Scientist: The target is a nuclear transport factor 2 family protein from Myxococcota.

Target sequence: MKRRAFLVLAAGAVPTVAFAQRSWHGIEIPPENEWEGPRPPRPPVGDANERAERLFAAILADDPEQARDFFFPQEPFRVLKGIADPDRYWNVLWGHYERDIHRLHAEIPAGATFERLEMTRRGGWVDRREEANAIPYWASRHDWIHYRVGEQARRFEIRTLINWGPRWYVTHLTP

Starting minibinder: MRRYTIVQEVSRLYPGDPFVDIEVMVFDGDEVVYEKEVFLPVEVAERVAREHQEFAEEYIRELRERERR

A model of the two together, with the target as the first chain:
């Protein structure tokens, strides 16, 4: 029993049942990543299309830093996996993201235009203890960024997006 | 009763790589009907490989239960 519901009643107000946000090693766990009770629903796309557009712009500029806000943030990553050195792992994943952005820059002509992010329904809930998780999340796999070169439709894969709270983040661009 | 095959691979990009790729597939004949793949630090590889095997076996049990209906 790692969590308790706390009922806070104020005179003349609607009662609020506050399930305390779990703090795990100094990181607040969003309700979308909670593991006690029913599985949280899969988050909607939210602002992922807009952040995918910034990733595309970062690729055209060959500047991975412009796409940092779409990559899984380092601070929550420290508690996500049940491993001894999560910063080392995060840095390898970030390095792969940089490598892949540089590669895509070489492949995509400068005049190309972003069209949309396609998030597939492949993947699912990745529970605690799966994939060394300490914190669960939804995964979306084999997603696509669609773009155009003139009238030619093209696309490249985002291998994995996962959620932290209401937002989706890249962990892997490559297959 | 259908015959399902589990194939699991644990691989590294180079010798001494501190990270491994772990892939498990379930085949129905030549068809892949289940797949998991993860890239993780080597210190958790044995545990995760074992978990992937168990999930694949559970998936096969679920398929067989549906077939009996």
């Amino acid at each position: 029993m790692k969590r308790r519901a706390f009922l806070v009643l104020a005179a003349g107000a609607v009662p609020t049942v506050a399930f305390a946000q779990r703090s795990w090693h100094g990181i607040e766990i969003p309700p979308e990543n909670e593991w006690e009770g029913p599985r949280p629903p899969r988050p909607p796309v939210g602002d992922a299309n807009e952040r995918a557009e910034r990733l595309f712009a970062a690729i055209l500029a060959d500047d991975p830093e412009q796409a940092r806000d779409f990559f899984f943030p380092q601070e929550p990553f420290r508690v996500l996996k049940g491993i001894a050195d999560p910063d080392r792992y995060w840095n390898v994943l970030w390095g792969h993201y940089e490598r892949d952005i540089h590669r895509l820059h070489a492949e995509i002509p400068a005049g190309a235009t972003f069209e949309r992010l396609e998030m597939t329904r492949r993947g699912g809930w990745v529970d605690r203890r799966e994939e060394a998780n300490a914190i669960p999340y939804w995964a979306s796999r084999h997603d696509w960024i669609h773009y155009r070169v003139g009238e030619q439709a093209r696309r490249f894969e985002i291998r994995t997006l996962i959620n932290w709270g209401p937002r989706w983040y890249v962990t892997h661009l490559t297959p | 009763m259908r015959r399902y095959t589990i194939v699991q691979e644990v691989s590294r990009l180079y010798p001494g790589d501190p990270f491994v790729d772990i892939e498990v597939m379930v085949f129905d004949g030549d068809e892949v009907v289940y797949e998991k793949e993860v890239f993780l630090p080597v210190e958790v590889a044995e545990r995760v490989a074992r978990e992937h095997q168990e999930f694949a076996e559970e998936y096969i049990r679920e398929l067989r239960e549906r077939e009996r209906r």

Every structure here, and every gain, loss or tie, is a computed estimate rather than a measurement.

What does the first round, Phe19Arg/Phe39Tyr on the binder, do?

Colleague: Predicted affinity falls sharply. Both phenylalanines lay against the target's Tyr89 and Val92, with Phe39 also reaching Leu93, His96 and His172. The variant has no reliable placement. A charge on this largely hydrophobic patch may be costly, but the swaps can't be judged separately.

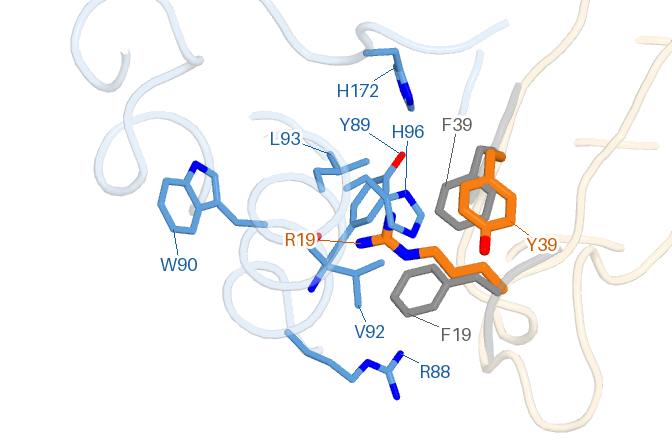
Phe19Arg/Phe39Tyr laid onto the earlier pose near target Tyr89, Val92 and His96, with old side chains gray, new ones orange and target residues blue. Throughout, dashed lines are the polar contacts of just the one model drawn; the text counts only contacts that most of the models share.

Scientist: What about Phe39Val/Glu43Gln/Glu51Gln?

Colleague: It is predicted to bind more weakly than the start, with no dependable pose. Valine offers less surface than the ring it replaces, and glutamine cannot keep Glu43's salt bridge to the target's Arg88. Either could matter, while Glu51 only grazed the target.

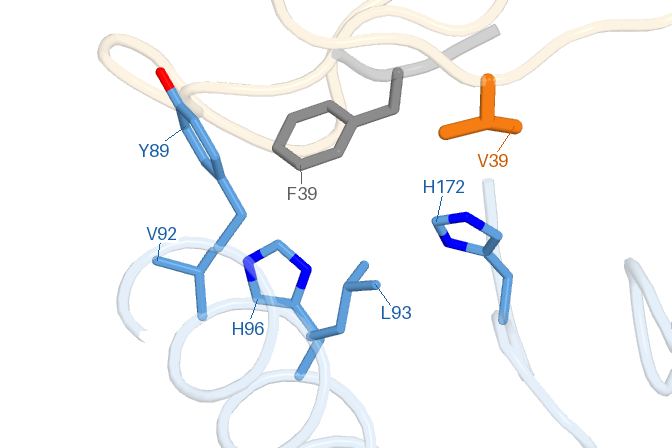
Phe39Val with target Tyr89, Val92, Leu93, His96 and His172.

Scientist: And Phe19Glu/Leu40Arg?

Colleague: Predicted affinity is lower, and the docking is uncertain. Leu40 rested against the target's Tyr89 and Glu131, so two nonpolar contact residues become charged, which probably suits the surface around Tyr89 poorly.

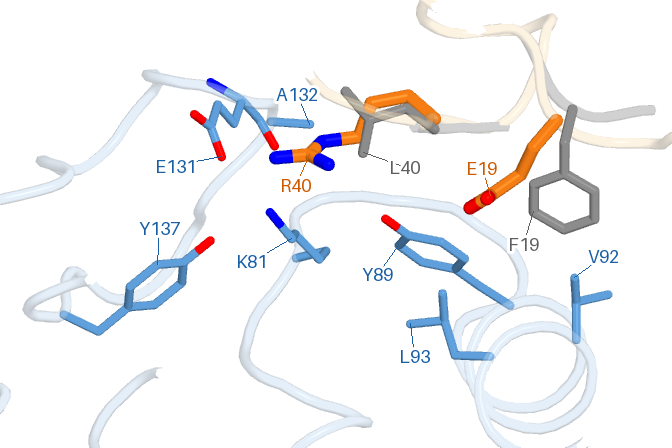
Phe19Glu/Leu40Arg laid onto the earlier pose near target Tyr89, Val92 and Glu131.

Scientist: What happens with Pro41Met?

Colleague: Predicted affinity rises, and this becomes the parent sequence. Proline touched only the target's Tyr89. Methionine covers Val92 too and makes a backbone hydrogen bond to Tyr89, replacing one from binder Phe39. The binder shifts, bringing its Phe19 onto target Leu93 and His96, though its Glu37 loses a salt bridge to target Arg159. A longer, flexible side chain and a freed backbone NH may both help.

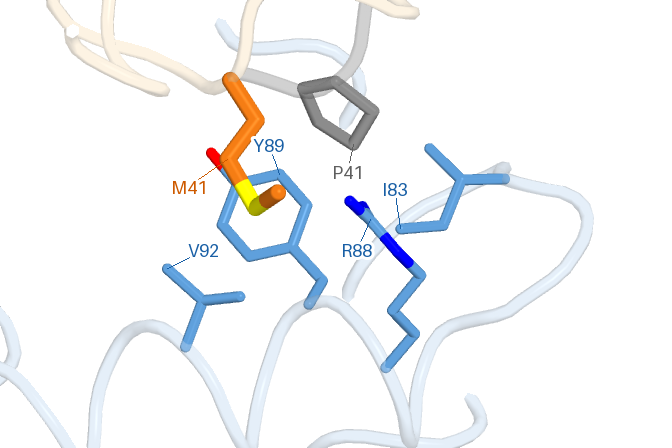
Pro41Met with target Ile83, Arg88, Tyr89 and Val92.

Scientist: How does Phe55Lys fare?

Colleague: It comes out far behind in the prediction. Phe55 lay against the target's Arg129 and Glu130, and with lysine no trustworthy pose emerges. Lysine might seem a partner for the glutamate, but the site probably favors nonpolar contact, and the arginine could repel it.

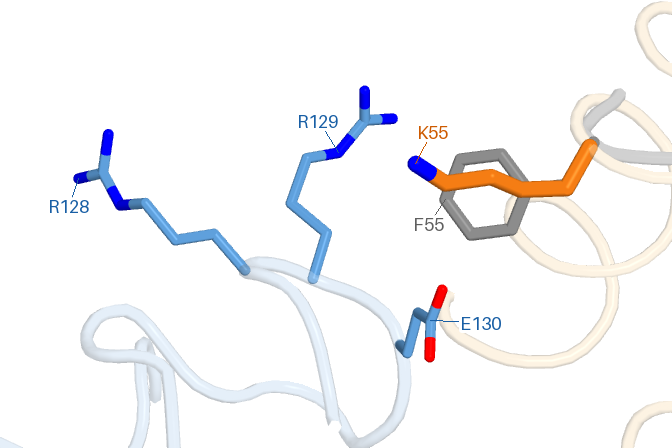
Phe55Lys laid onto the earlier pose beside target Arg128, Arg129 and Glu130.

Scientist: And Glu9Lys/Glu51Arg/Phe55Leu?

Colleague: These are predicted to stabilize the complex, and all three enter the parent sequence. Position 9 has no lasting target contact either way. Position 51 gives up its salt bridge to the target's Arg129, while Leu55 stays against Glu130. Elsewhere, binder Asp21 pairs with target Arg159, and binder Glu37 gains a salt bridge to Arg122 and a backbone hydrogen bond to Arg141. Those links may explain the gain, but no single swap can take credit.

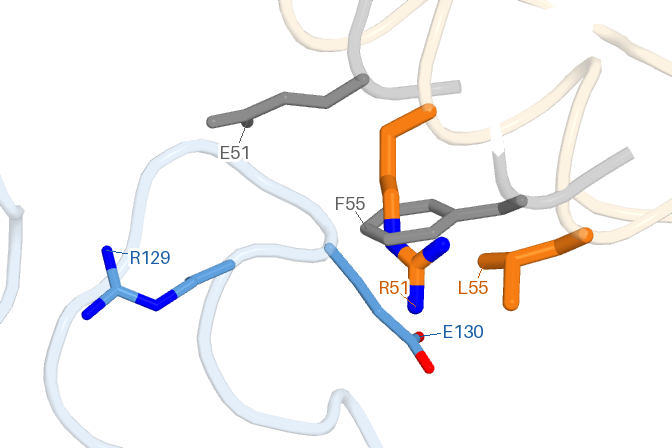
Glu51Arg/Phe55Leu with target Arg129 and Glu130.

Scientist: What does Val44Ala do?

Colleague: Predicted affinity is much lower. Valine sat against the target's Tyr89 and Ala132, whereas alanine only brushes Ala132. Binder Pro18, Leu40 and Arg47 also lose contacts, suggesting that valine's bulk helps seat the surrounding interface.

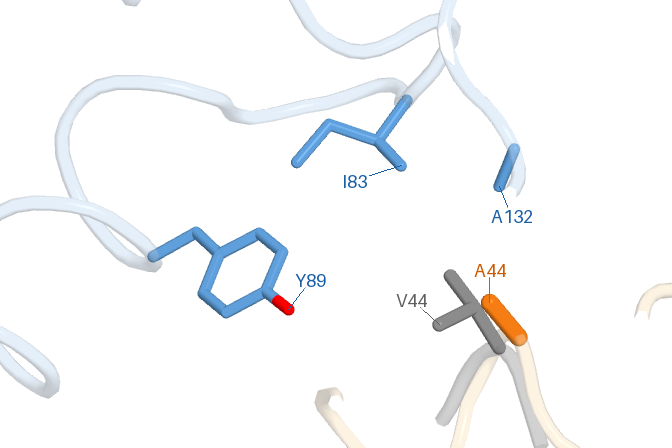
Val44Ala with target Ile83, Tyr89 and Ala132.

Scientist: And Val44Gly/Arg47Gln?

Colleague: That is predicted to bind far more weakly. Arg47 had touched the target's Ala132 and hydrogen-bonded to the Gly82 backbone. Neither new residue holds a contact, and the binder moves. Glycine removes the side chain at 44 and may loosen the helix, though glutamine's share is unknown.

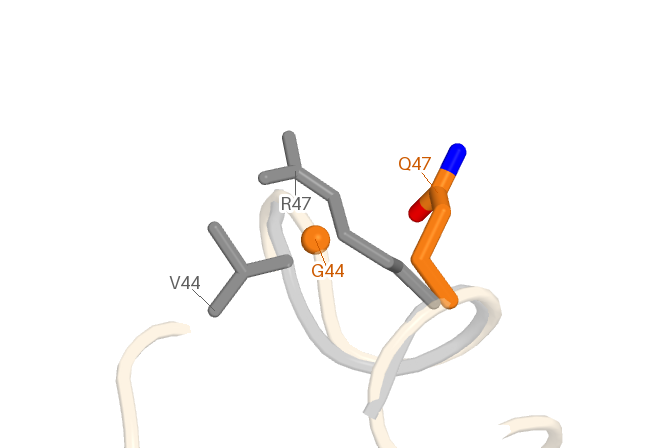
Val44Gly/Arg47Gln, with the old binder laid onto the new pose and no target residue close enough to draw.

Scientist: What comes of Pro18Ser/Glu37Lys/Leu55Phe?

Colleague: Predicted affinity falls. Glu37 had salt bridges to the target's Arg122 and Arg159 and hydrogen bonds to Arg141 and His142. Lysine keeps none, plausibly because that patch is positive. Serine also loses most of Pro18's contact with target Val92 and His96, while Phe55 still meets Glu130.

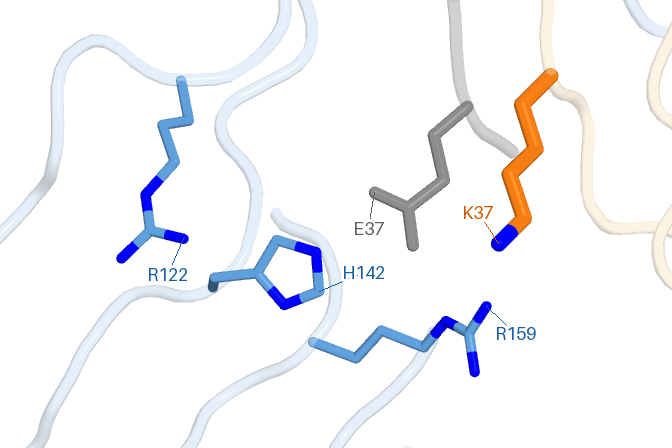
Glu37Lys with target Arg122, His142 and Arg159.

Scientist: And Glu37Thr alone?

Colleague: It comes out behind in the prediction. Threonine merely skims the target's Glu131 and Arg141, and binder Val38 loses contact with Arg141. Since even a neutral residue falls short, glutamate's charge and reach appear useful in themselves.

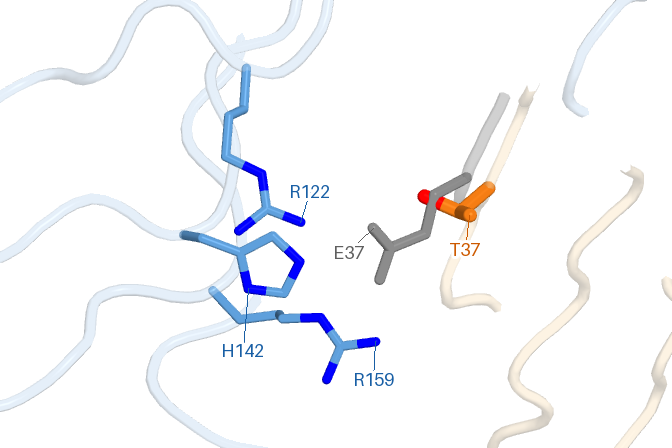
Glu37Thr with target Arg122, His142 and Arg159.

Scientist: How about Met41Pro/Val48Ile?

Colleague: The pair is predicted to destabilize the complex greatly. Proline trades methionine's contacts with the target's Tyr89 and Val92 for Ile83, and Ile48 loses valine's hold on Glu131 and Ala132. The binder shifts, pulling its Phe19 off target His96 and His172. This fits the earlier preference for methionine, although isoleucine may contribute.

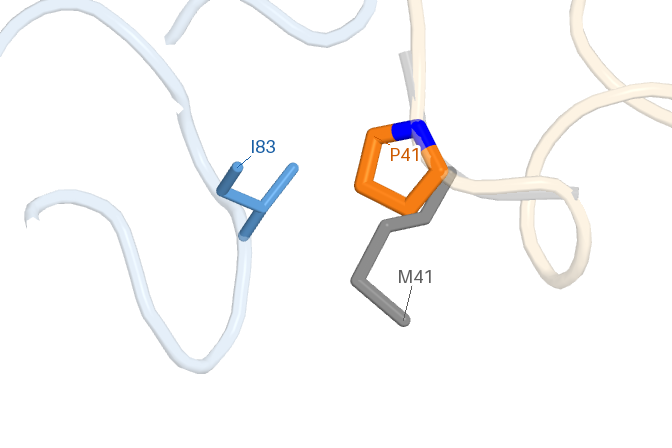
Met41Pro near target Ile83, with the old binder laid onto the new pose.

Scientist: What about Phe39Tyr/His52Tyr?

Colleague: Predicted affinity is higher, making this the parent sequence. Tyr39 keeps phenylalanine's contacts with the target's Arg159 and His172, including a backbone hydrogen bond to His172. Tyr52 hydrogen-bonds to target Glu131, where histidine bonded to the Glu130 backbone, and binder Arg51 settles against Glu130. Tyrosine's reach at 52 may help, but neither swap is isolated. Tyr39 is acceptable here, which casts suspicion on Arg19 in the first round, although the pose differed then.

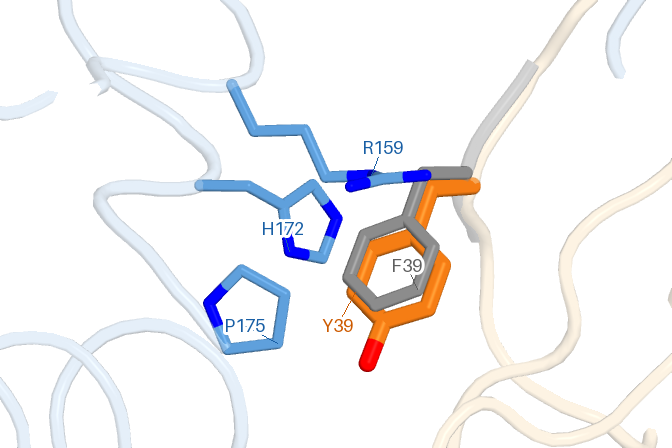
Phe39Tyr with target Arg159, His172 and Pro175.

Scientist: And Val48Ile/Tyr52Arg?

Colleague: This is predicted to bind more weakly. Ile48 adds the target's Glu130 to valine's contacts. Arg52 forms a salt bridge with target Glu131 but also approaches the positive Arg141, and binder Lys36 loses its salt bridge to Glu130. Repulsion or crowding may outweigh the new pairing.

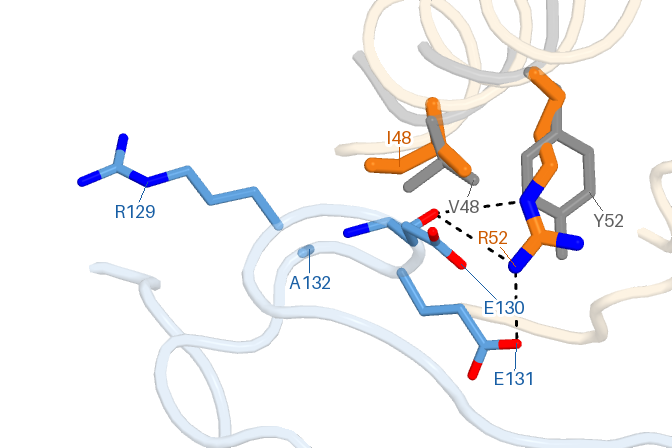
Val48Ile/Tyr52Arg with target Arg129, Glu130, Glu131 and Ala132.

Scientist: What does Arg47Phe do?

Colleague: Predicted affinity is about unchanged, so the parent sequence stays. Phenylalanine keeps the contact with the target's Ala132 but loses the hydrogen bond to Gly82, which therefore seems dispensable.

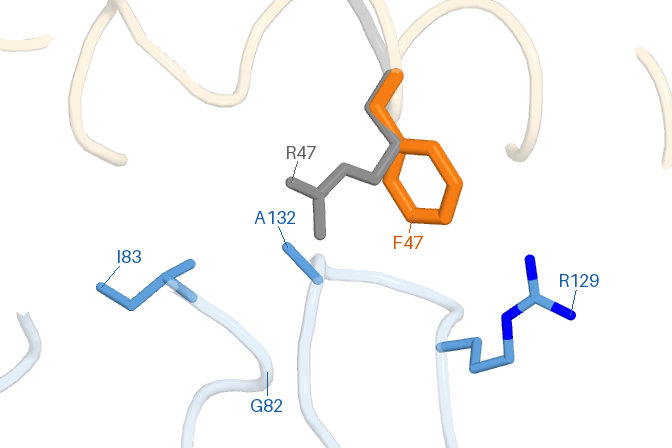
Arg47Phe with target Gly82, Ile83, Arg129 and Ala132.

Scientist: And Pro18Val/Leu40Met/Arg47Lys?

Colleague: They come out roughly level in the prediction and aren't kept. Val18 has less contact than proline with the target's Val92 and His96, and Lys47 hardly reaches Gly82. Met40 retains target Glu131 and adds Lys81. Small gains and losses may cancel.

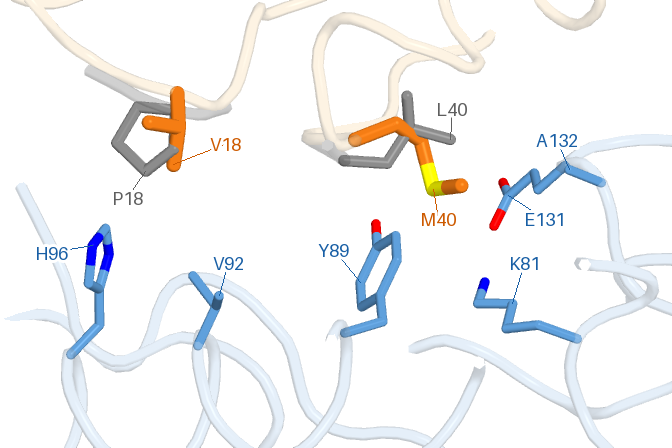
Pro18Val/Leu40Met with target Lys81, Val92, His96 and Glu131.

Scientist: How does Leu55His fare?

Colleague: Predicted affinity is lower. Histidine keeps leucine's contact with the target's Glu130 and even adds a hydrogen bond, so the contacts don't explain the loss. Perhaps shedding water from a polar group costs more than the bond returns.

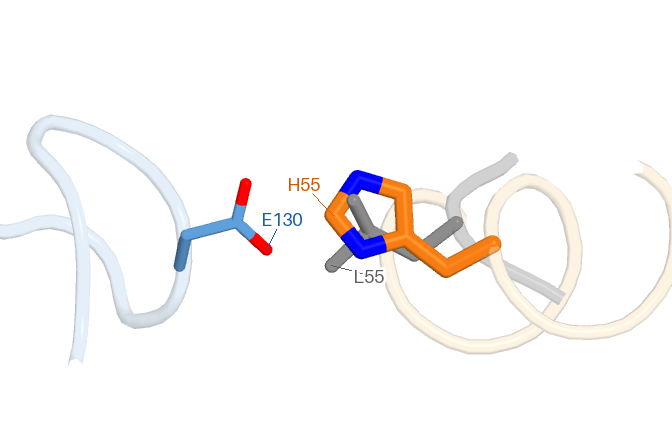
Leu55His with target Glu130.

Scientist: And Leu55Val?

Colleague: It is predicted to bind about as tightly, and leucine stays. Valine also rests against the target's Glu130, suggesting that nonpolar character matters more here than exact size.

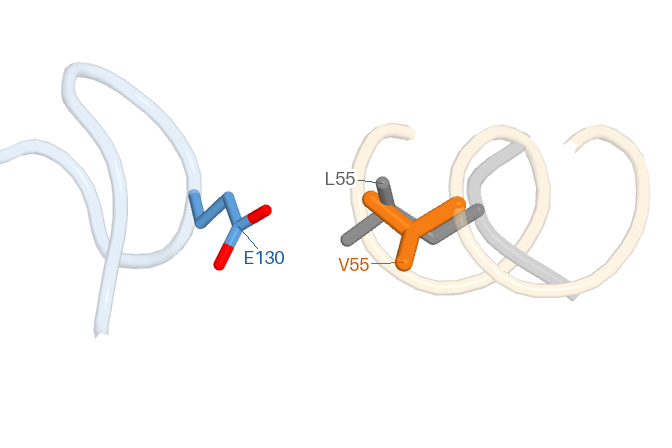
Leu55Val with target Glu130.

Scientist: What about Phe19Tyr/Met41Val/Glu43Thr?

Colleague: Predicted affinity falls steeply. Tyr19 touches the target's Tyr89 and Val92 but loses phenylalanine's contacts with Leu93, His96 and His172. Val41 leaves Tyr89 and Val92 for Ile83, and Thr43 drops the salt bridge to Arg88. The binder shifts, and with three anchors altered together, the blame can't be divided.

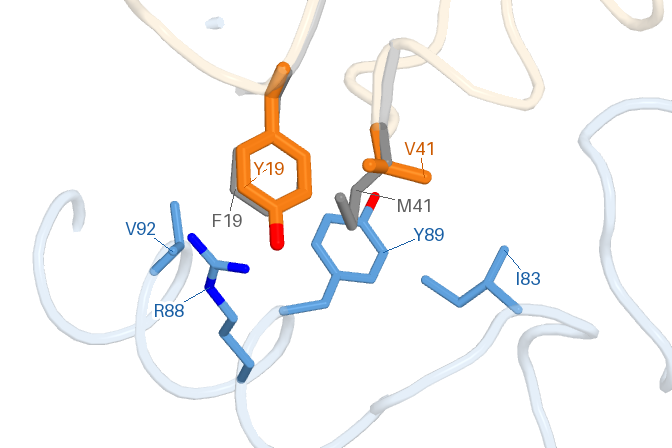
Phe19Tyr/Met41Val near target Ile83, Arg88, Tyr89 and Val92, with the old binder laid onto the new pose.

Scientist: Which design is best overall?

Colleague: The parent sequence from round twelve, carrying Glu9Lys/Phe39Tyr/Pro41Met/Glu51Arg/His52Tyr/Phe55Leu. It is predicted to bind far more tightly than the start, with a confidently modelled interface.

Final sequence: MRRYTIVQKVSRLYPGDPFVDIEVMVFDGDEVVYEKEVYLMVEVAERVARRYQELAEEYIRELRERERR

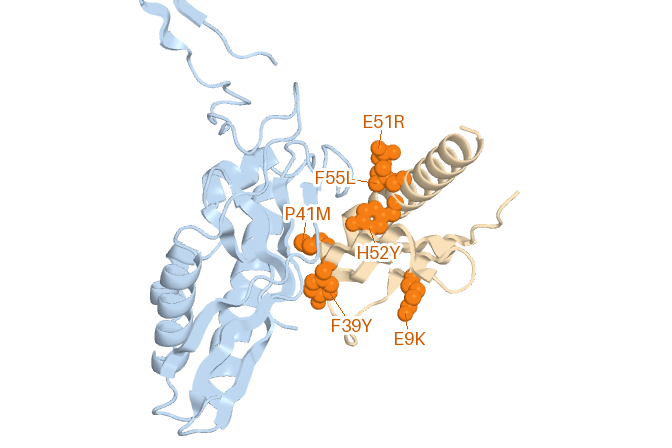
The final complex, with the target pale blue, the binder pale orange and side chains that differ from the start as orange spheres.

Scientist: What does this target want from a binder?

Colleague: The predictions favor nonpolar cover for the target's helical patch of Tyr89, Val92, Leu93 and His96, supplied by binder Phe19 and Met41. They also favor an aromatic residue at binder position 39 against target Arg159 and His172, and valine at 44 and 48 beside target Ala132.

Acidic binder residues suit the target's arginines: Glu37 and Asp21 meet Arg159, and Glu43 meets Arg88, though only Glu37 is changed on its own. Along the target's Glu130 and Glu131 loop, the preferred design has a hydrogen-bonding Tyr52 and a nonpolar residue at 55, where leucine or valine serves. Binder position 47 is more forgiving.

The predictions argue against shrinking binder Val44, removing the acid at 37, or putting lysine or histidine at 55. On evidence from combined swaps, they also disfavor a charge at 19, arginine at 52, and replacing Met41 with proline or valine.